A lysine, with its long hydrocarbon stem and positively charged tip, stood beside a cluster of leucines on the helical surface considered here. The target was an HTH hxlR-type domain-containing protein from Bacteroidota, possibly one domain of a larger chain, and the binder was an 81-residue helical miniprotein.

Target sequence: MDVTVVDPQAASVAAAIQNILTVSKRGPRLCPVRDVLDRVGDKWSLLAILHLGSAEAVRFNELRKQIDGISQRMLTVTLRSLEADGLVTRTAYAEVPPRVEYRLTALGQSLLGAVIALGNWATAHAPAIAQARQAFAG

Starting binder sequence: SNLLADWDSLSEPQRRAVLRKFIIVFEKVSKEIEKEIRKALKEEGVDDDDDLDEKVDKEVNKYGMLAVLAAAGAEFAAQNQ

In silico complex, binder last:
């Protein structure tokens, strides 16, 4: 067999995998797939997304009270990150005092669907994974 | 069929109701995992409360989320029999 023949689809897949891997340890702008995975792995981001998805719009202090244990600084950083990723939108109303509300974008709502699907998969297969780990460890 | 697998078919009010139940279970399981991590870190000699809180938060955030998602999903599925 001639080993110089490369399947074009295999080369395309390899390039996609390498792109993902080079989005390594720096900045969310390098790979959108990595950024999404980081969000669902981050406790505060996931809780913010879940709480925002359960309501139409939520004010900052209300959301902070709903997320047990989050500091004001951490929620600020979390919301700014989600806004930068296009998952959350911030609306400021000209009132006295000013009213600011947060809500999920359509993209954020779509991400919630993926999160629920991942939870369902994990739930369905957790016993099988546990059994496989036990068998492997002997 | 599996009701959780029908997310895309749910109306917006139905999605909100599912999420509210899911959040309750998620937070309960997350606190239980946090408690166990805190206990393990204390056994390793971490006694400063501020240092302990920071390390617990870091561990829960990195590795507990998948287990918490699995536990929350399992609890939710059992309630929908």
């Amino acid at each position: 067999m001639d080993v110089t023949v490369v399947d074009p689809q295999a080369a395309s897949v390899a390039a996609a995998i390498q792109n993902i891997l080079t989005v390594s340890k720096r900045g969310p702008r390098l790979c959108p797939v990595r950024d999404v995975l980081d969000r669902v792995g981050d406790k505060w981001s996931l809780l913010a997304i879940l709480h925002l998805g359960s309501a139409e719009a939520v004010r900052f202090n209300e959301l902070r009270k709903q997320i047990d244990g989050i500091s004001q600084r951490m929620l600020t950083v979390t919301l700014r990150s989600l806004e930068a990723d296009g998952l959350v939108t911030r609306t400021a109303y000209a009132e006295v005092p000013p009213r600011v509300e947060y809500r999920l974008t359509a993209l954020g709502q779509s991400l919630l669907g993926a999160v629920i699907a991942l939870g369902n998969w994990a739930t369905a297969h957790a016993p099988a994974i546990a059994q496989a780990r036990q068998a492997f460890a002997g | 069929s599996n009701l959780l697998a029908d997310w895309d078919s749910l109306s917006e009010p139905q999605r909100r109701a599912v999420l509210r139940k899911f959040i309750i279970v998620f937070e309960k399981v997350s606190k239980e995992i946090e408690k166990e991590i805190r206990k393990a870190l204390k056994e390793e000699g971490v006694d400063d409360d501020d240092d302990l809180d920071e390390k617990v938060d870091k561990e829960v955030n990195k590795y507990g989320m998948l287990a918490v998602l699995a536990a929350a999903g399992a609890e939710f599925a059992a309630q929908n029999q």

All structures and effects on binding were computed from predicted interfaces, and none was measured. Each variant was made from the best design available at that point, called the working design, and compared with it. Mutations always refer to the binder.

## Variant 1: L19R

The L19R variant was predicted to bind more weakly than the starting design. Leu19, in the binder's second helix, had rested against Gly53, Ser54 and Leu112 of the target. With arginine there, the binder could not be placed with confidence, so no new contacts could be assigned. A long, charged side chain was probably a poor match for this shallow, largely nonpolar patch, and leucine was kept.

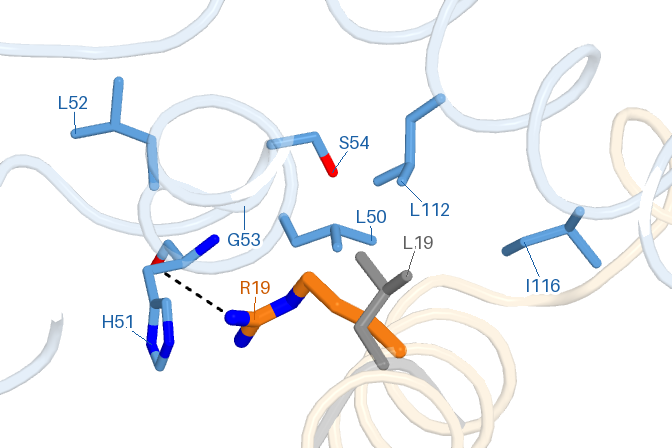
The L19R mutation near target Gly53, Ser54 and Leu112, with the old side chain in gray, the new one in orange and target residues in blue. These views use one predicted model apiece and draw its polar contacts as dashes; the discussion ignores those that don't recur across predictions.

## Variant 2: W7S/E12D

Predicted binding also weakened with W7S/E12D, which was discarded. Trp7, in the binder's first helix, had covered target Leu112 and Ile116, whereas Glu12, in the second, had no consistent partner. The variant gave no reliable bound structure. Exchanging a broad aromatic ring for a small hydroxyl side chain was the likelier cause, although the two mutations were not separated.

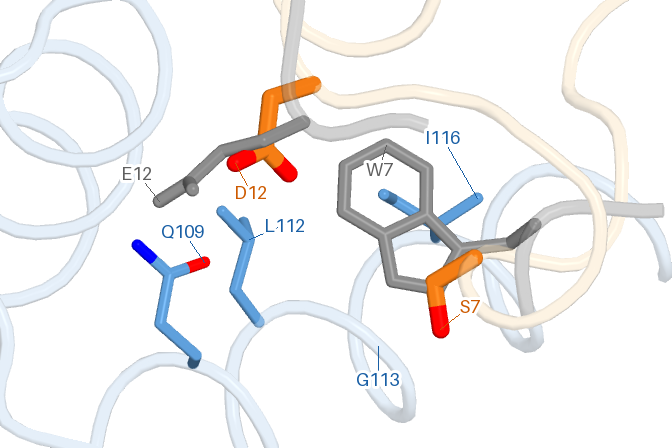
The W7S/E12D mutations, shown with target Gln109, Leu112, Gly113 and Ile116.

## Variant 3: I23Q

With I23Q, the binder was predicted to bind more weakly. Ile23, in the second helix, had lain against target Leu50 and His51, and its replacement left the binding orientation uncertain. Burying an amide is costly unless it finds hydrogen-bond partners, which may explain why glutamine suited this spot less well. Isoleucine remained.

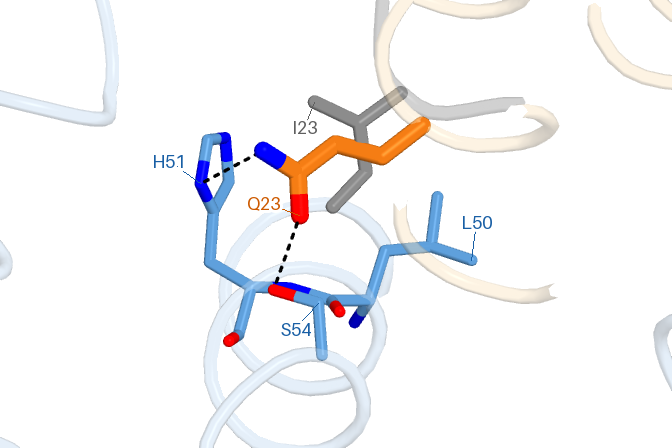
The I23Q mutation beside target Leu50, His51 and Ser54.

## Variant 4: E27A

The E27A mutation left predicted binding about the same. One helical turn beyond Ile23, binder Glu27 had formed a hydrogen bond with target His51, while alanine made no lasting contact. The bond apparently contributed little, as often happens when water can satisfy both partners equally well. Like every variant that merely matched the working design, this one was not carried forward.

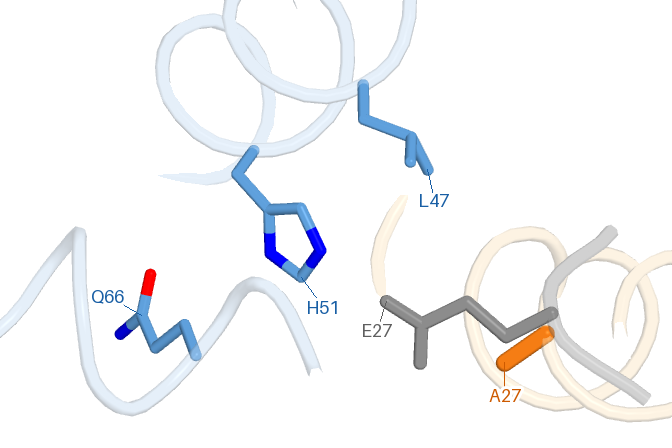
The E27A mutation with target Leu47, His51 and Gln66.

## Variant 5: E34I

No appreciable change in predicted binding followed E34I. Glu34, farther along the binder's second helix, had only grazed target Lys43, and isoleucine did the same. A nonpolar side chain presumably gained nothing here because it had so little target surface to cover.

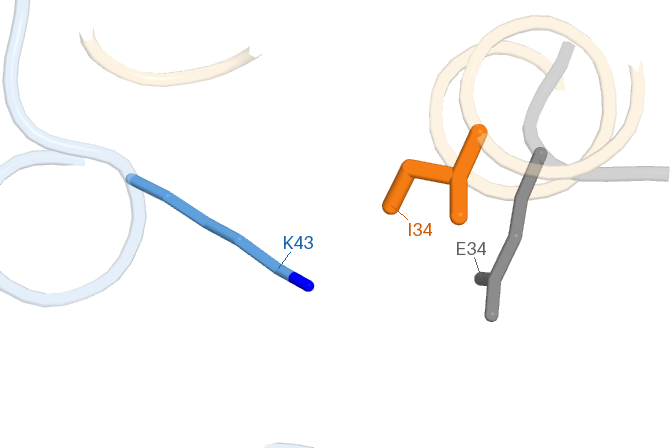
The E34I mutation and target Lys43.

## Variant 6: D57W

The D57W variant was predicted to bind about as tightly as the working design. Asp57, in the binder's third helix, had formed a salt bridge with target Lys43. Tryptophan gave this up and merely brushed target Asp42 and Trp44. Either the charge pair was worth little or the slight new contact offset its loss. Aspartate stayed.

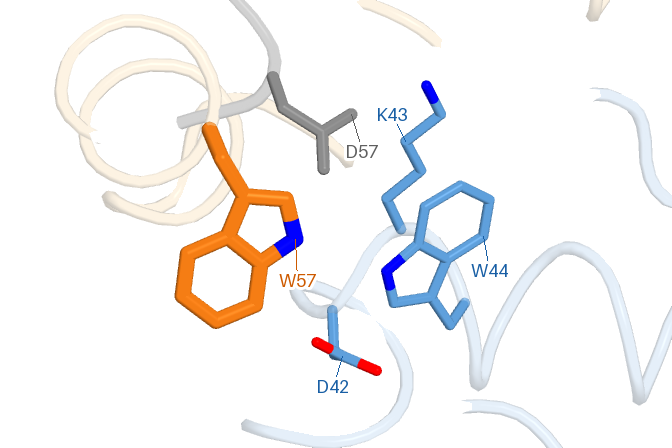
The D57W mutation near target Asp42, Lys43 and Trp44.

## Variant 7: E12R

Reversing a charge with E12R made little difference to predicted binding. Binder Glu12 had lacked a regular partner, but arginine formed a salt bridge with Glu56 in a target loop. A backbone hydrogen bond also appeared between binder Gly73 and target Thr123.

Meanwhile, binder Arg16 lost its contact with target Glu56, binder Arg20 its hydrogen bond to the target's Ser54 backbone, and binder Lys31 its packing against target Asp68. The gains and losses may have cancelled, and the mutation was set aside.

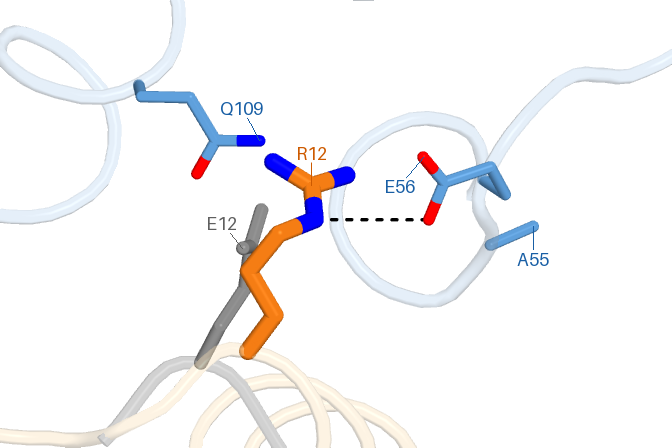
The E12R mutation with target Ala55, Glu56 and Gln109.

## Variant 8: W7Y/I33T

The W7Y/I33T variant was predicted to bind more tightly and became the working design. Where binder Trp7 had covered target Leu112 and Ile116, tyrosine lay against Gly113 and Ile116. Glycine has no side chain, so it can let a flat ring approach a helix closely. At binder position 33, in the second helix, neither isoleucine nor threonine engaged the target consistently.

The binder's third helix changed partners too. Val60 met target Lys43, Leu66 met target Val40, and Gly73 made a backbone hydrogen bond with target Thr123, while Ala70 lost contact with target Ala122. These distant changes suggested that the binder had settled somewhat differently, but neither mutation could be credited alone.

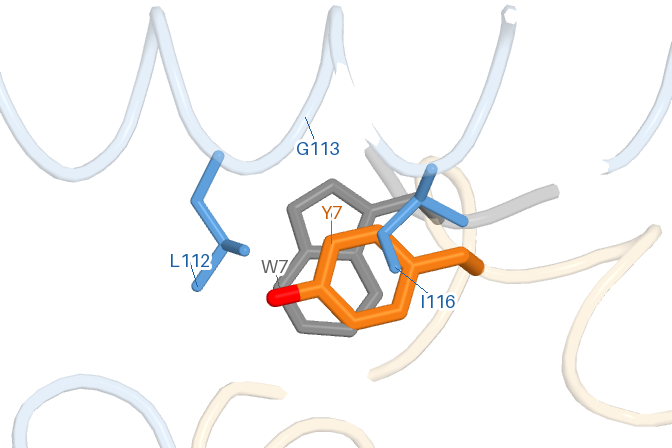
The W7Y mutation near target Leu112, Gly113 and Ile116, with the old binder laid onto the new pose.

## Variant 9: S30L

Tighter binding was predicted for S30L, and it was carried forward. Ser30, in the binder's second helix, had made no persistent contact, whereas leucine reached target Lys43 and Leu47. The stem of a lysine can serve as a packing surface, so the larger side chain probably filled a nonpolar gap that serine had left open.

Nearby, binder Asp57 regained its salt bridge with target Lys43, while binder Val60 lost contact with that lysine. Binder Leu69 also came to rest on target Gly119.

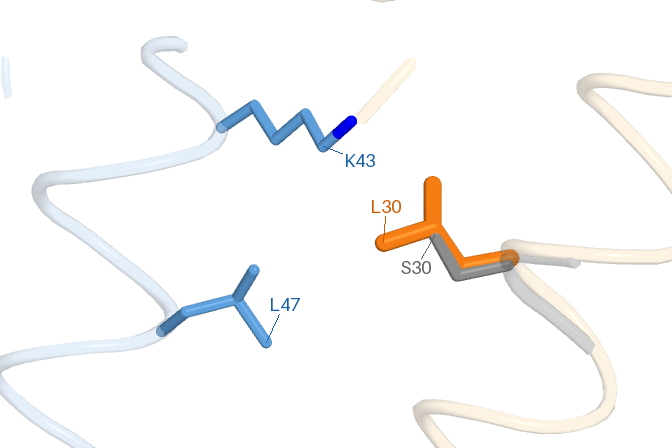
The S30L mutation beside target Lys43 and Leu47.

## Variant 10: Y7W/I24P

Predicted binding was essentially unchanged by Y7W/I24P, so the working design stood. The restored binder Trp7 again covered target Leu112 and Ile116, in place of tyrosine's Gly113 and Ile116. Position 24, in the binder's second helix, had no stable target contact as either isoleucine or proline. Elsewhere, binder Leu66 gained contact with target Leu118, and binder Phe22 lost contact with target Leu50.

Either aromatic ring seemed acceptable at position 7, another reason not to credit tyrosine alone for the earlier gain. Proline usually strains a helix, and the contacts did not reveal why it was tolerated.

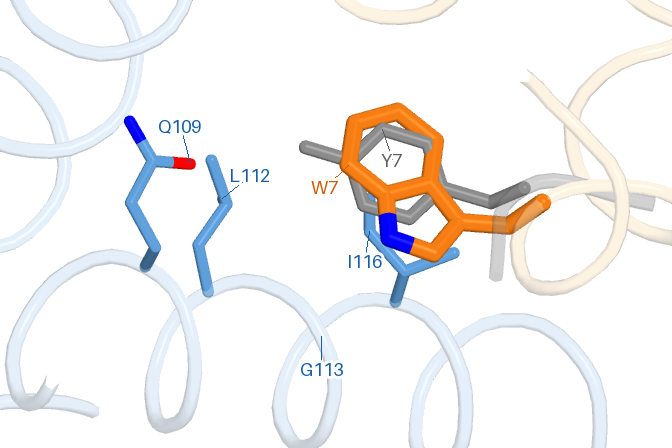
The Y7W mutation with target Gln109, Leu112, Gly113 and Ile116.

## Variant 11: L30E/D57E

The L30E/D57E variant was predicted to bind more weakly and was dropped. Binder Glu30 still lay against target Lys43 and added a salt bridge to it, but lost leucine's contact with target Leu47. At binder position 57, the longer glutamate formed a hydrogen bond with target Trp44 instead of aspartate's salt bridge with Lys43.

Because that bridge had seemed dispensable in D57W, the loss of nonpolar packing at position 30 was the more plausible explanation. The paired mutations could not establish this.

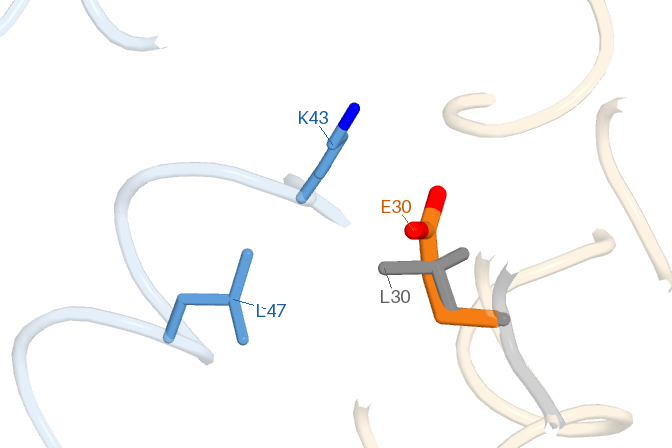
The L30E mutation beside target Lys43 and Leu47.

## Variant 12: N61W

Introducing N61W weakened predicted binding. Asn61, in the binder's third helix, had formed a hydrogen bond with the backbone of target Lys43. Tryptophan instead lay against target Gly41 and Asp42, and binder Leu66 picked up a contact with target Leu118. The added packing apparently did not repay the loss of a small amide suited to the polar backbone, or the ring may have been too bulky. Asparagine was retained.

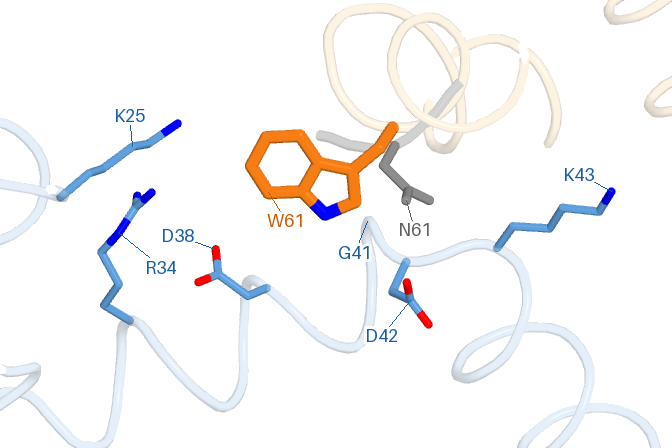
The N61W mutation near target Gly41, Asp42 and Lys43.

## Variant 13: G73T

With G73T, the binder was predicted to bind more tightly, making this the new working design. Gly73, in the third helix, had made only glancing contact with target Thr123. Threonine packed against target Gly119 and Asn120, and binder Phe22 gained contact with target Ile116. A compact side chain probably filled the space left where two glycines had faced each other, with a hydroxyl compatible with the neighboring asparagine.

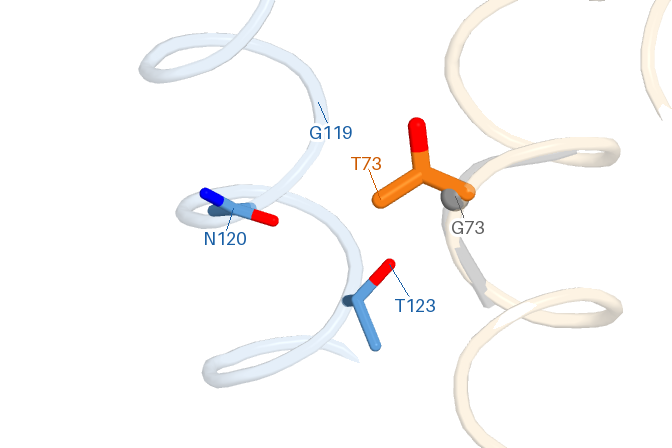
The G73T mutation with target Gly119, Asn120 and Thr123.

## Variant 14: A78K

The A78K variant was predicted to bind neither more tightly nor more weakly. Position 78 lay near the binder's C terminus, in the third helix, and neither alanine nor lysine held a contact with the target. The added charge presumably had no partner within reach, and alanine was kept.

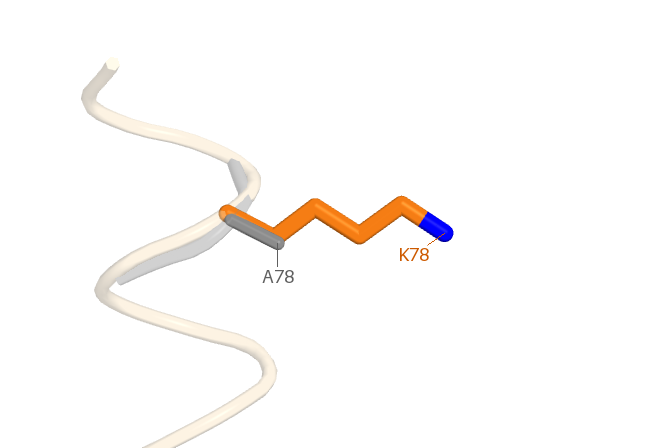
The A78K mutation, with no target residue close enough to be drawn.

## Variant 15: E59A

Removing a charge with E59A likewise had little predicted effect on binding. Glu59 shared the binder's third helix with Asp57 and Asn61, but neither it nor alanine engaged the target. It probably pointed away from the interface, and it was left as glutamate.

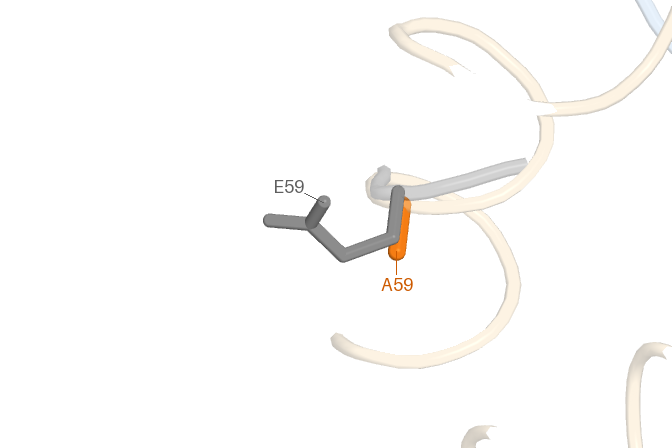
The E59A mutation, shown without target residues because none lay near enough.

## Variant 16: R16Q

For R16Q, predicted binding stayed about level. Arg16, in the binder's second helix, had lain against target Ser54 and Ala55, and glutamine touched the same residues. The contact seemed to depend on the side chain's stem more than on its positive charge. Arginine remained in place.

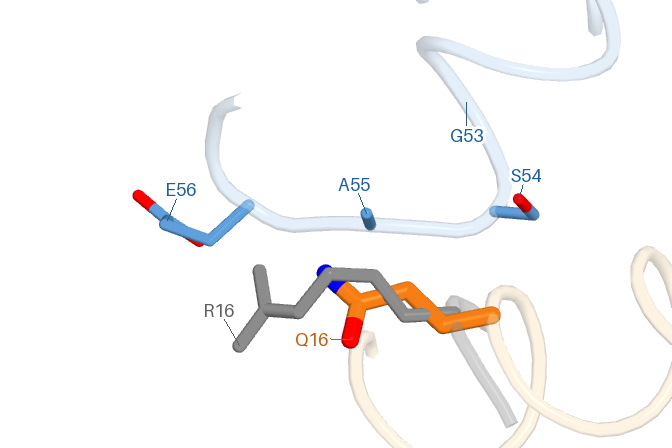
The R16Q mutation near target Gly53, Ser54, Ala55 and Glu56.

## The final design and the target's preferences

The best design overall came from variant 13 and carried W7Y/S30L/I33T/G73T. It was predicted to bind far more tightly than the starting design, with a confidently modelled interface.

Final binder sequence: SNLLADYDSLSEPQRRAVLRKFIIVFEKVLKETEKEIRKALKEEGVDDDDDLDEKVDKEVNKYGMLAVLAAATAEFAAQNQ

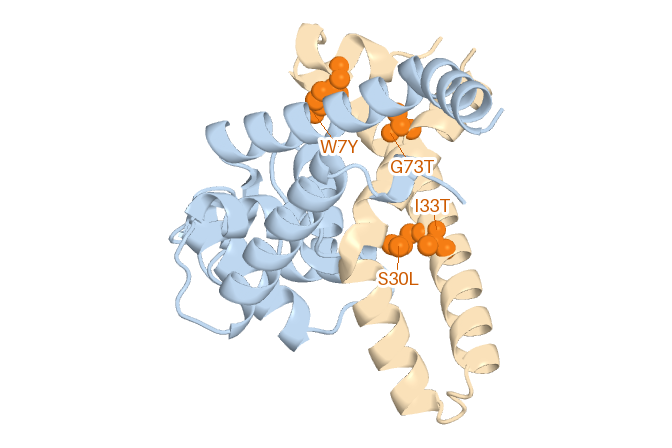
The whole final complex, with the target in pale blue, the binder in pale orange and side chains that differ from the start as orange spheres.

The predictions favored a nonpolar stripe along the binder's second helix: Leu19 against target Gly53 and Ser54, Ile23 against Leu50 and His51, and Leu30 against Leu47 and the stem of Lys43. Binder Phe22 and Phe26 completed the stripe, although neither was varied. Around it, the predictions favored an aromatic ring at binder position 7 over target Ile116, a small amide at position 61 for the backbone of target Lys43, and a compact side chain such as threonine at position 73 against target Gly119 and Asn120.

Charged side chains at binder positions 12, 16, 27, 34, 57, 59 and 78 could be added, removed or reversed with little predicted effect in the variants that changed them singly. The predictions disfavored arginine at 19, glutamine at 23 and tryptophan at 61 and, less certainly because they came in pairs, serine at 7 and glutamate at 30. On this target, they favored filling nonpolar gaps and preserving the hydrogen bond to the Lys43 backbone over adding salt bridges.